The starting design was a helical minibinder of 91 residues that could not be placed with confidence anywhere on its target, asparaginase. Nothing was measured in a laboratory: every structure and outcome here was a computational prediction.

Target sequence: MAIRIFTTGGTFDKEYDEIKGRLFFKHTQVPEMLRLGRSRLKIKMSSLMMVDSLEMTQAHRETIIRHCQKTQEERILIIHGTDTMAKTAQVLGKRIRNKTIVLTGAIIPYKFGSSDGLFNLGSSLAFVQTLPHGVYISMNGKWFVWHNVKKNKQTGEFEKIR

Starting design: SKKERQKAYKKQLRKFKKELKKLLKKYDKAKKSGNKKLAKKIEKQMKKVLKRGLDFFLEVAKTDPYFGIRLLEDISRWYQGERERIEKENQ

In silico complex, binder last:
Amino acid sequence: MAIRIFTTGGTFDKEYDEIKGRLFFKHTQVPEMLRLGRSRLKIKMSSLMMVDSLEMTQAHRETIIRHCQKTQEERILIIHGTDTMAKTAQVLGKRIRNKTIVLTGAIIPYKFGSSDGLFNLGSSLAFVQTLPHGVYISMNGKWFVWHNVKKNKQTGEFEKIR
Amino acid sequence: SKKERQKAYKKQLRKFKKELKKLLKKYDKAKKSGNKKLAKKIEKQMKKVLKRGLDFFLEVAKTDPYFGIRLLEDISRWYQGERERIEKENQ
């Protein structure tokens, strides 16, 4: 059973240029993270875009939806920036019923030594294999259904609405 | 308290921005006058300030990960915007 991973960027894949003083995207870190974790999962990967979720447009979200609809895999993990992850989850949840889709990301970029990215990748891969069809956010060891989740603007943590 | 720490972190951010603003003004003048040697010297000075800032924000992230990364993102976007504006005006 293959799992589809779509990457879209976000803090998860950002690097810092100490000389130019900027955060930037180079390439997705997912392959390195899978190797580091010694993954034995059958993974098919597509890098759809490399954007900050605050800059994500409706067209970007439509691209994500269409790829989720088109891919043959029924279990999909989406790497996404955390700021508008709940918005993407809502659009997906309203449009897709026959697949298990989990969105995850990171508060701290993977390339930083104290990142939550590897932990979130591992836990979200476990959830995508075990959760029923639906759309979910998985962050920091927890999972949430798409219609009952928000990002706390003060702490950056995801929590239930109710 | 977390609020008091966040206030101190924002104060330090403003201090870094103030240092960079002064250097950016000098950089802008050097670019407008075509003085590439001076522009390079000022760029080197800005790199040193950016390095100190990064070290500070990474230290903040150990205690307050979300707040620390948010501050780094904010100063990075601001600085990159200022550099891009100056570079465009001198093409």
């Amino acid at each position: 059973m293959a799992i589809r991973i779509f990457t879209t960027g976000g803090t998860f894949d950002k690097e810092y240029d100490e000389i130019k003083g900027r955060l930037f995207f180079k390439h997705t870190q997912v392959p390195e993270m899978l190797r580091l974790g010694r993954s034995r999962l059958k993974i098919k990967m597509s890098s759809l875009m490399m954007v900050d979720s605050l800059e994500m447009t409706q067209a970007h979200r439509e691209t994500i939806i269409r790829h989720c609809q088109k891919t043959q895999e029924e279990r999909i993990l989406i790497i996404h920036g955390t700021d508008t992850m709940a918005k993407t989850a809502q659009v997906l949840g309203k449009r897709i019923r026959n697949k298990t889709i989990v969105l995850t990301g990171a508060i701290i970029p993977y390339k930083f030594g104290s990142s939550d990215g590897l932990f979130n990748l591992g836990s979200s891969l476990a959830f995508v294999q075990t959760l029923p069809h639906g759309v979910y956010i998985s962050m920091n060891g927890k999972w949430f259904v798409w219609h009952n989740v928000k990002k706390n603007k003060q702490t950056g943590e995801f929590e239930k609405i109710r | 308290s977390k609020k008091e720490r966040q206030k101190a972190y924002k104060k330090q951010l403003r201090k870094f921005k103030k240092e960079l603003k002064k250097l950016l003004k000098k950089y802008d003048k050097a670019k407008k006058s075509g003085n590439k040697k001076l522009a390079k010297k000022i760029e080197k000075q800005m790199k040193k300030v950016l390095k100190r800032g990064l070290d500070f924000f990474l230290e903040v992230a150990k205690t307050d990960p979300y707040f620390g990364i948010r501050l780094l993102e904010d100063i990075s976007r601001w600085y990159q915007g200022e550099r891009e504006r100056i570079e465009k005006e001198n093409q």

## Round 1: L50N

The first change, L50N, fell in the binder's second helix, where the leucine had no contacts that could be trusted. Versus the starting design, the variant was predicted to be the far stronger binder, and it became the incumbent, the design on which further changes were made. N50 lay against target Y16 and E18 and hydrogen-bonded to the E18 backbone. Its amide probably supplied a directional anchor that leucine could not.

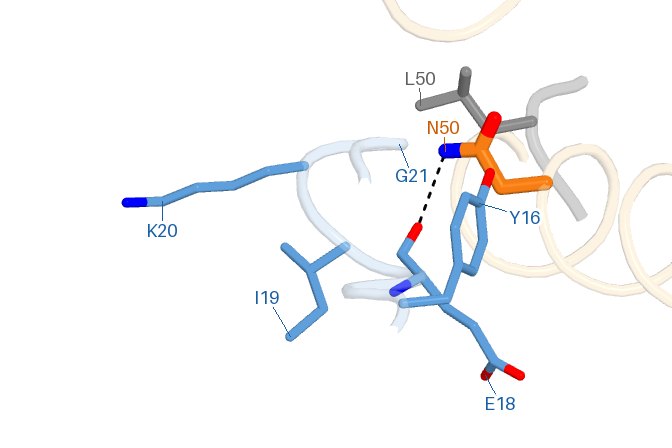
L50N beside target Y16 and E18 to G21, with the old side chain gray, the new one orange and the target blue. Dashes in these pictures mark polar contacts in a single prediction; only those that persist from model to model count as bonds in the text.

## Round 2: N50H and R83V

N50H replaced that amide, while R83V removed a third-helix arginine that grazed target K20. Relative to the incumbent, the pair weakened the modelled interaction and was dropped. H50 bonded to the backbone of target G21 instead of E18, and V83 found no lasting partner. Losing the asparagine's contacts was a plausible cause, though neither change was isolated.

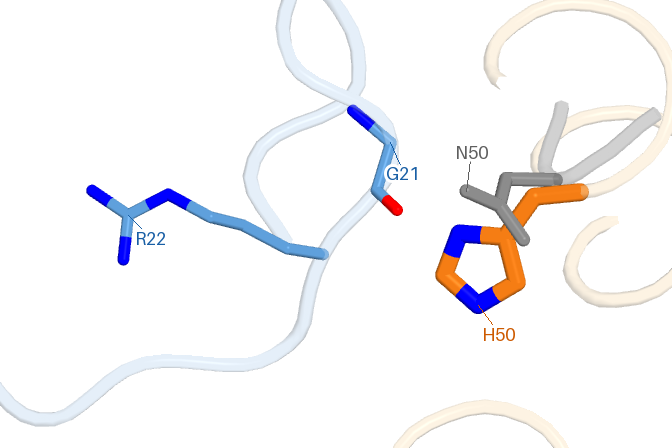
N50H near target G21 and R22, with the old binder laid onto the new pose.

## Round 3: Y79R

Y79R changed a third-helix tyrosine resting on target K20 and G21. In the prediction, the variant seemed to bind less strongly than the incumbent. R79 kept both neighbours and bonded to the K20 backbone, but binder K47 left target I19. A positive charge beside the target's lysine may have outweighed the polar contacts gained here and elsewhere.

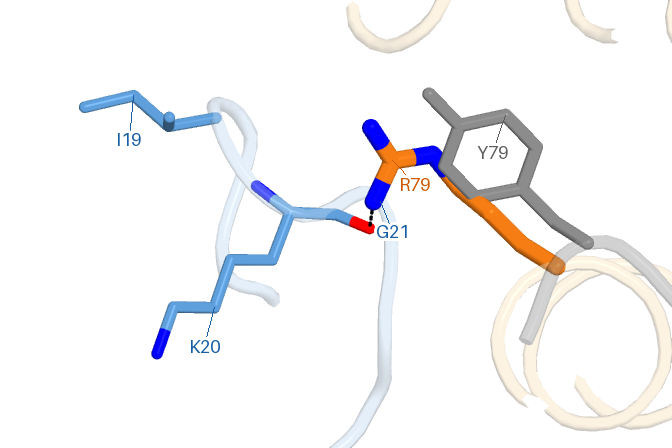
Y79R with target I19, K20 and G21.

## Round 4: L58F and Q80K

L58F enlarged a second-helix leucine touching target F112. Q80K replaced a third-helix glutamine that lay against target R22 and bonded to the backbone of K20 and G21. Compared with the incumbent, predicted binding was judged worse. F58 still met F112, whereas K80 held no stable contact. Lost hydrogen bonds, added bulk or both could have been responsible.

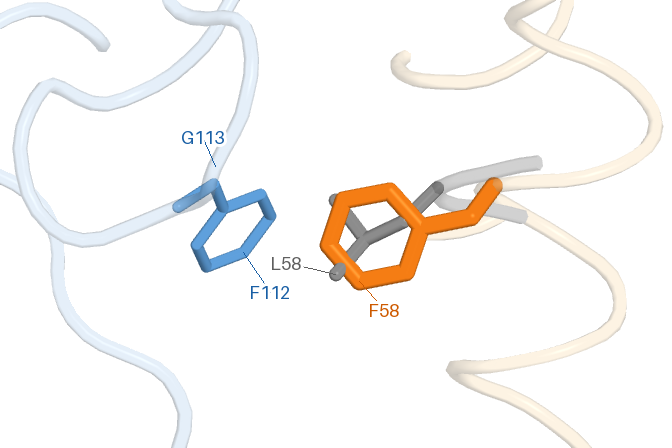
L58F with target F112 and G113.

## Round 5: K2T, K47H and S76F

K2T altered a first-helix residue with no lasting target contact, K47H a second-helix lysine on target E18 and I19, and S76F a third-helix serine brushing target Y16 and G21 to L23. Computed binding was severely impaired. H47 bonded to the I19 backbone and F76 settled on Y16 and G21, while binder L72 lost target Y16 and L23. The large ring may have crowded that leucine out.

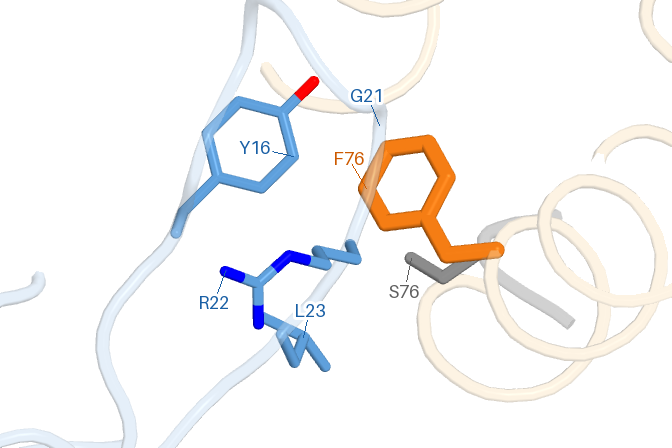
S76F among target Y16, G21, R22 and L23.

## Round 6: Q6R

Q6R changed a first-helix glutamine that had no regular partner on the target. Versus the incumbent, the variant was expected to be about as good a binder, and it was not kept. R6 reached the backbone of target Q154, but that hydrogen bond perhaps only repaid the cost of ordering a flexible side chain.

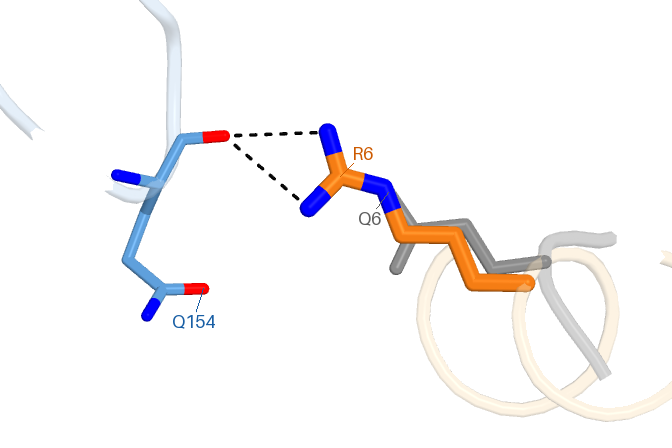
Q6R with target Q154.

## Round 7: L58F, Y66K and R83K

L58F, beside target F112, was combined with R83K, at the fringe of target K20, and Y66K. The third-helix Y66 had rested on target K151 and Q154 to G156. Relative to the incumbent, these changes made the predicted interaction far weaker. The binder could no longer be placed reliably. Trading a broad ring for a positive charge near K151 was a likely contributor, though untested alone.

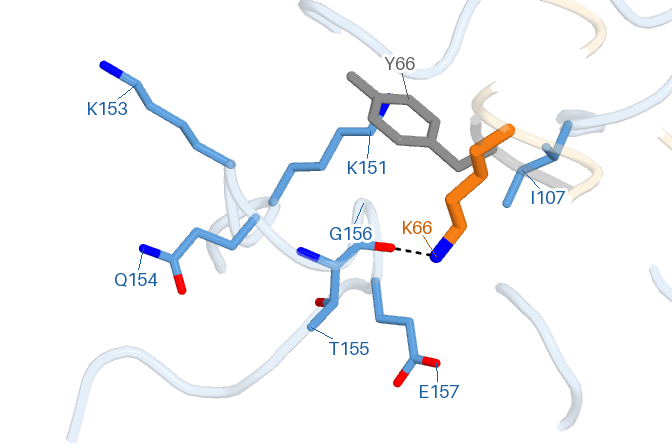
Y66K with target I107, K151 and K153 to E157.

## Round 8: N50R, L58I and Y79T

N50R replaced the anchor on target Y16 and E18, L58I reshaped the leucine on target F112, and Y79T shortened the residue on target K20 and G21. As modelled, the variant seemed to bind far less strongly than the incumbent. I58 kept F112 and T79 kept only G21. R50 bonded to the target's I19 backbone and touched G21, while binder K47 lost E18 and I19. Arginine may have been too long for the asparagine's niche, although its share of the loss was uncertain.

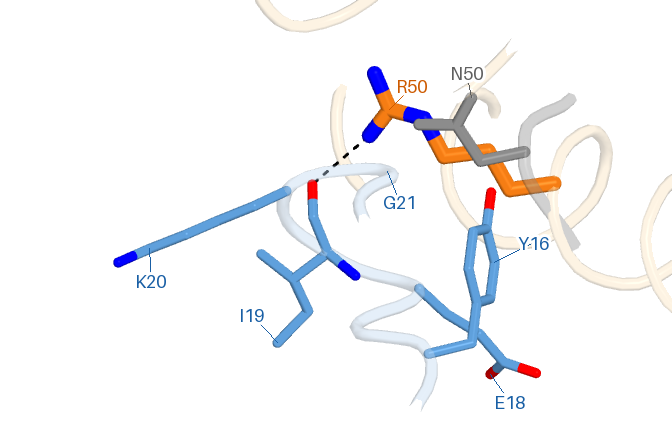
N50R with target Y16 and E18 to G21.

## Round 9: Y79M

Y79M again replaced the tyrosine lying on target K20 and G21. Set against the incumbent, its computed binding was judged better, and the change was carried forward. M79 only skimmed those residues, but binder N50 gained a bond to the target's I19 backbone, and binder S76 met target L23 and bonded to its backbone. A flexible, uncharged side chain probably let its neighbours seat more closely.

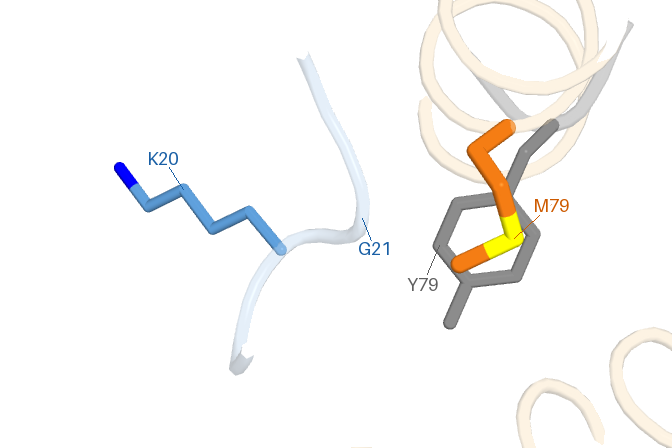
Y79M with target K20 and G21.

## Round 10: Q6R

Q6R was tried on the new incumbent, whose glutamine still stood free of the target. Predicted binding was essentially preserved, and the incumbent stayed. R6 again bonded to the backbone of target Q154, apparently to little effect.

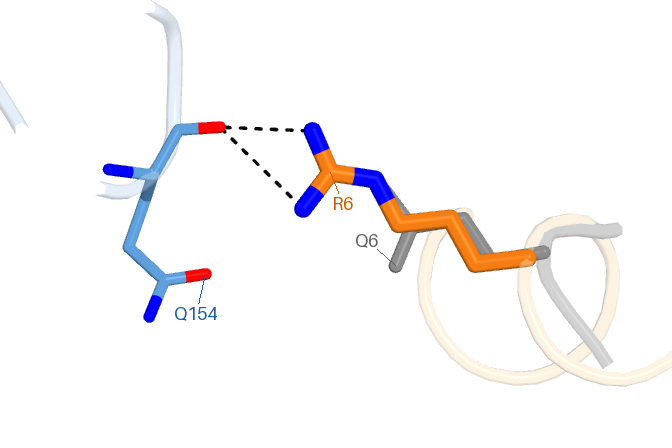
Q6R beside target Q154.

## Round 11: R70N and K88R

Both R70N and K88R fell in the third helix. R70 had formed a salt bridge with target D83 while sitting near the like charge of target K151, and K88 had no persistent contact. Versus the incumbent, the variant was predicted to be the stronger binder, and both changes were kept. Neither new residue held on to the target, but binder E73 gained a salt bridge with target K14. Relief of repulsion may have been worth more than the old bridge, though a part for K88R could not be excluded.

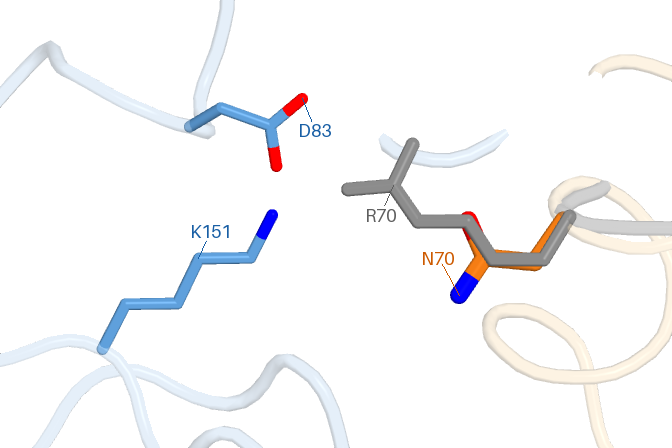
R70N with target D83 and K151.

## Round 12: Q6R and R83V

Q6R, at the still unengaged glutamine, was paired with R83V. Binder R83 by now lay on target K20 and bonded to the backbone of I19 and K20. Relative to the incumbent, the modelled interaction was neither clearly stronger nor weaker, and the pair was set aside. R6 bonded to target Q154, V83 touched K20, and binder E84 formed a salt bridge with target R22. Such gains may have offset the lost bonds.

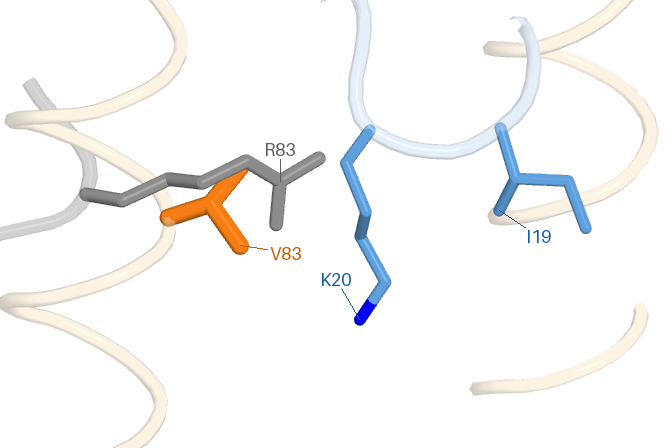
R83V with target I19 and K20.

## Round 13: Q6R, Y9D and K31L

Q6R, Y9D and K31L all changed first-helix residues without stable target contacts. In the prediction, this variant seemed to bind more strongly than the incumbent, which it replaced. R6 bonded to the backbone of target Q154, while D9 and L31 stayed unengaged. Binder I69 gained target F112, and binder Y66 lost Q154. Since Q6R alone had been neutral, the other changes or the combination probably mattered, but the contacts did not show how.

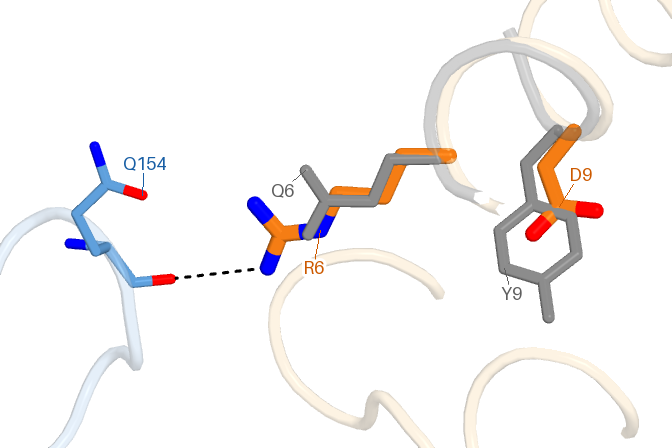
Q6R and Y9D with target Q154.

## Round 14: N50D, Y66E and S76D

N50D altered the residue bonded to the backbone of target E18 and I19. Y66E removed the ring on target I107, K151, T155 and G156, and S76D replaced the serine against target R22 and L23. Weighed against the incumbent, predicted binding was judged far worse. No dependable placement remained. Charged carboxylates cannot donate hydrogen bonds and are costly to bury, so any of these changes may have contributed.

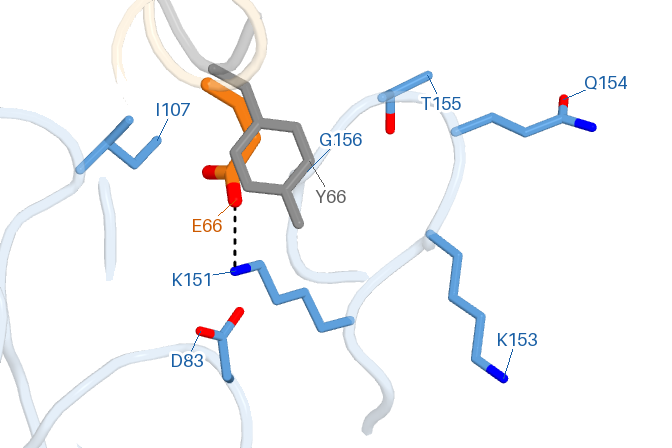
Y66E with target D83, I107, K151 and K153 to G156.

## Round 15: L58F

L58F was now made alone, at the leucine touching target F112. Computed binding was impaired. F58 kept that contact, but binder N50 lost target Y16, and binder I69 lost target I108 and F112. The bulkier ring probably disturbed the surrounding fit.

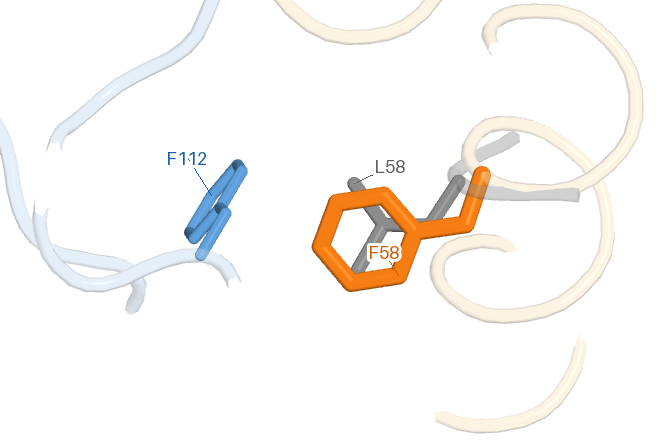
L58F with target F112.

## The resulting interface

The best design was that of round 13, carrying Q6R, Y9D, K31L, L50N, R70N, Y79M and K88R. It had a confidently modelled interface and was predicted to bind far better than the start.

Final design: SKKERRKADKKQLRKFKKELKKLLKKYDKALKSGNKKLAKKIEKQMKKVNKRGLDFFLEVAKTDPYFGINLLEDISRWMQGERERIERENQ

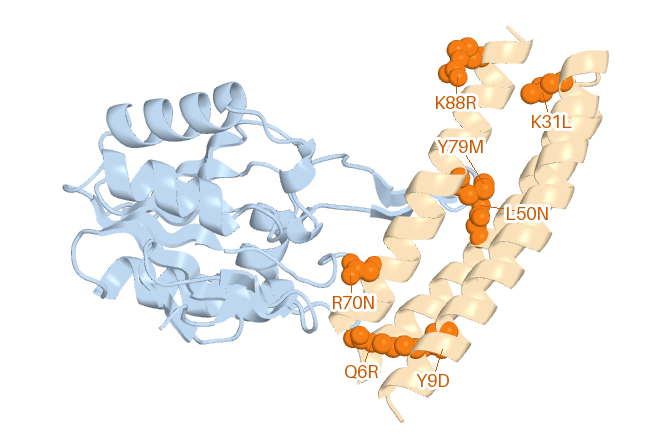
The final complex, with the target pale blue, the binder pale orange and side chains that differ from the start as orange spheres.

The predictions favored a hydrophobic centre bordered by small, neutral hydrogen-bonding groups. Binder L54, L58, P65, I69 and L72 together covered target Y16, L23, I108 and F112, with leucine preferred to phenylalanine at 58. Asparagine at binder position 50, bonded to the backbone of target E18 and I19, gave the largest predicted gain, and methionine suited position 79 better than tyrosine or arginine.

On the less direct evidence of combined changes, the predictions also favored a binder with tyrosine at 66, a small serine at 76, glutamine at 80 and a neutral residue at 70, with E73 paired to target K14. They argued against extra bulk at 50, 58 and 76, positive charge beside target K151, and acidic side chains placed together at 50, 66 and 76.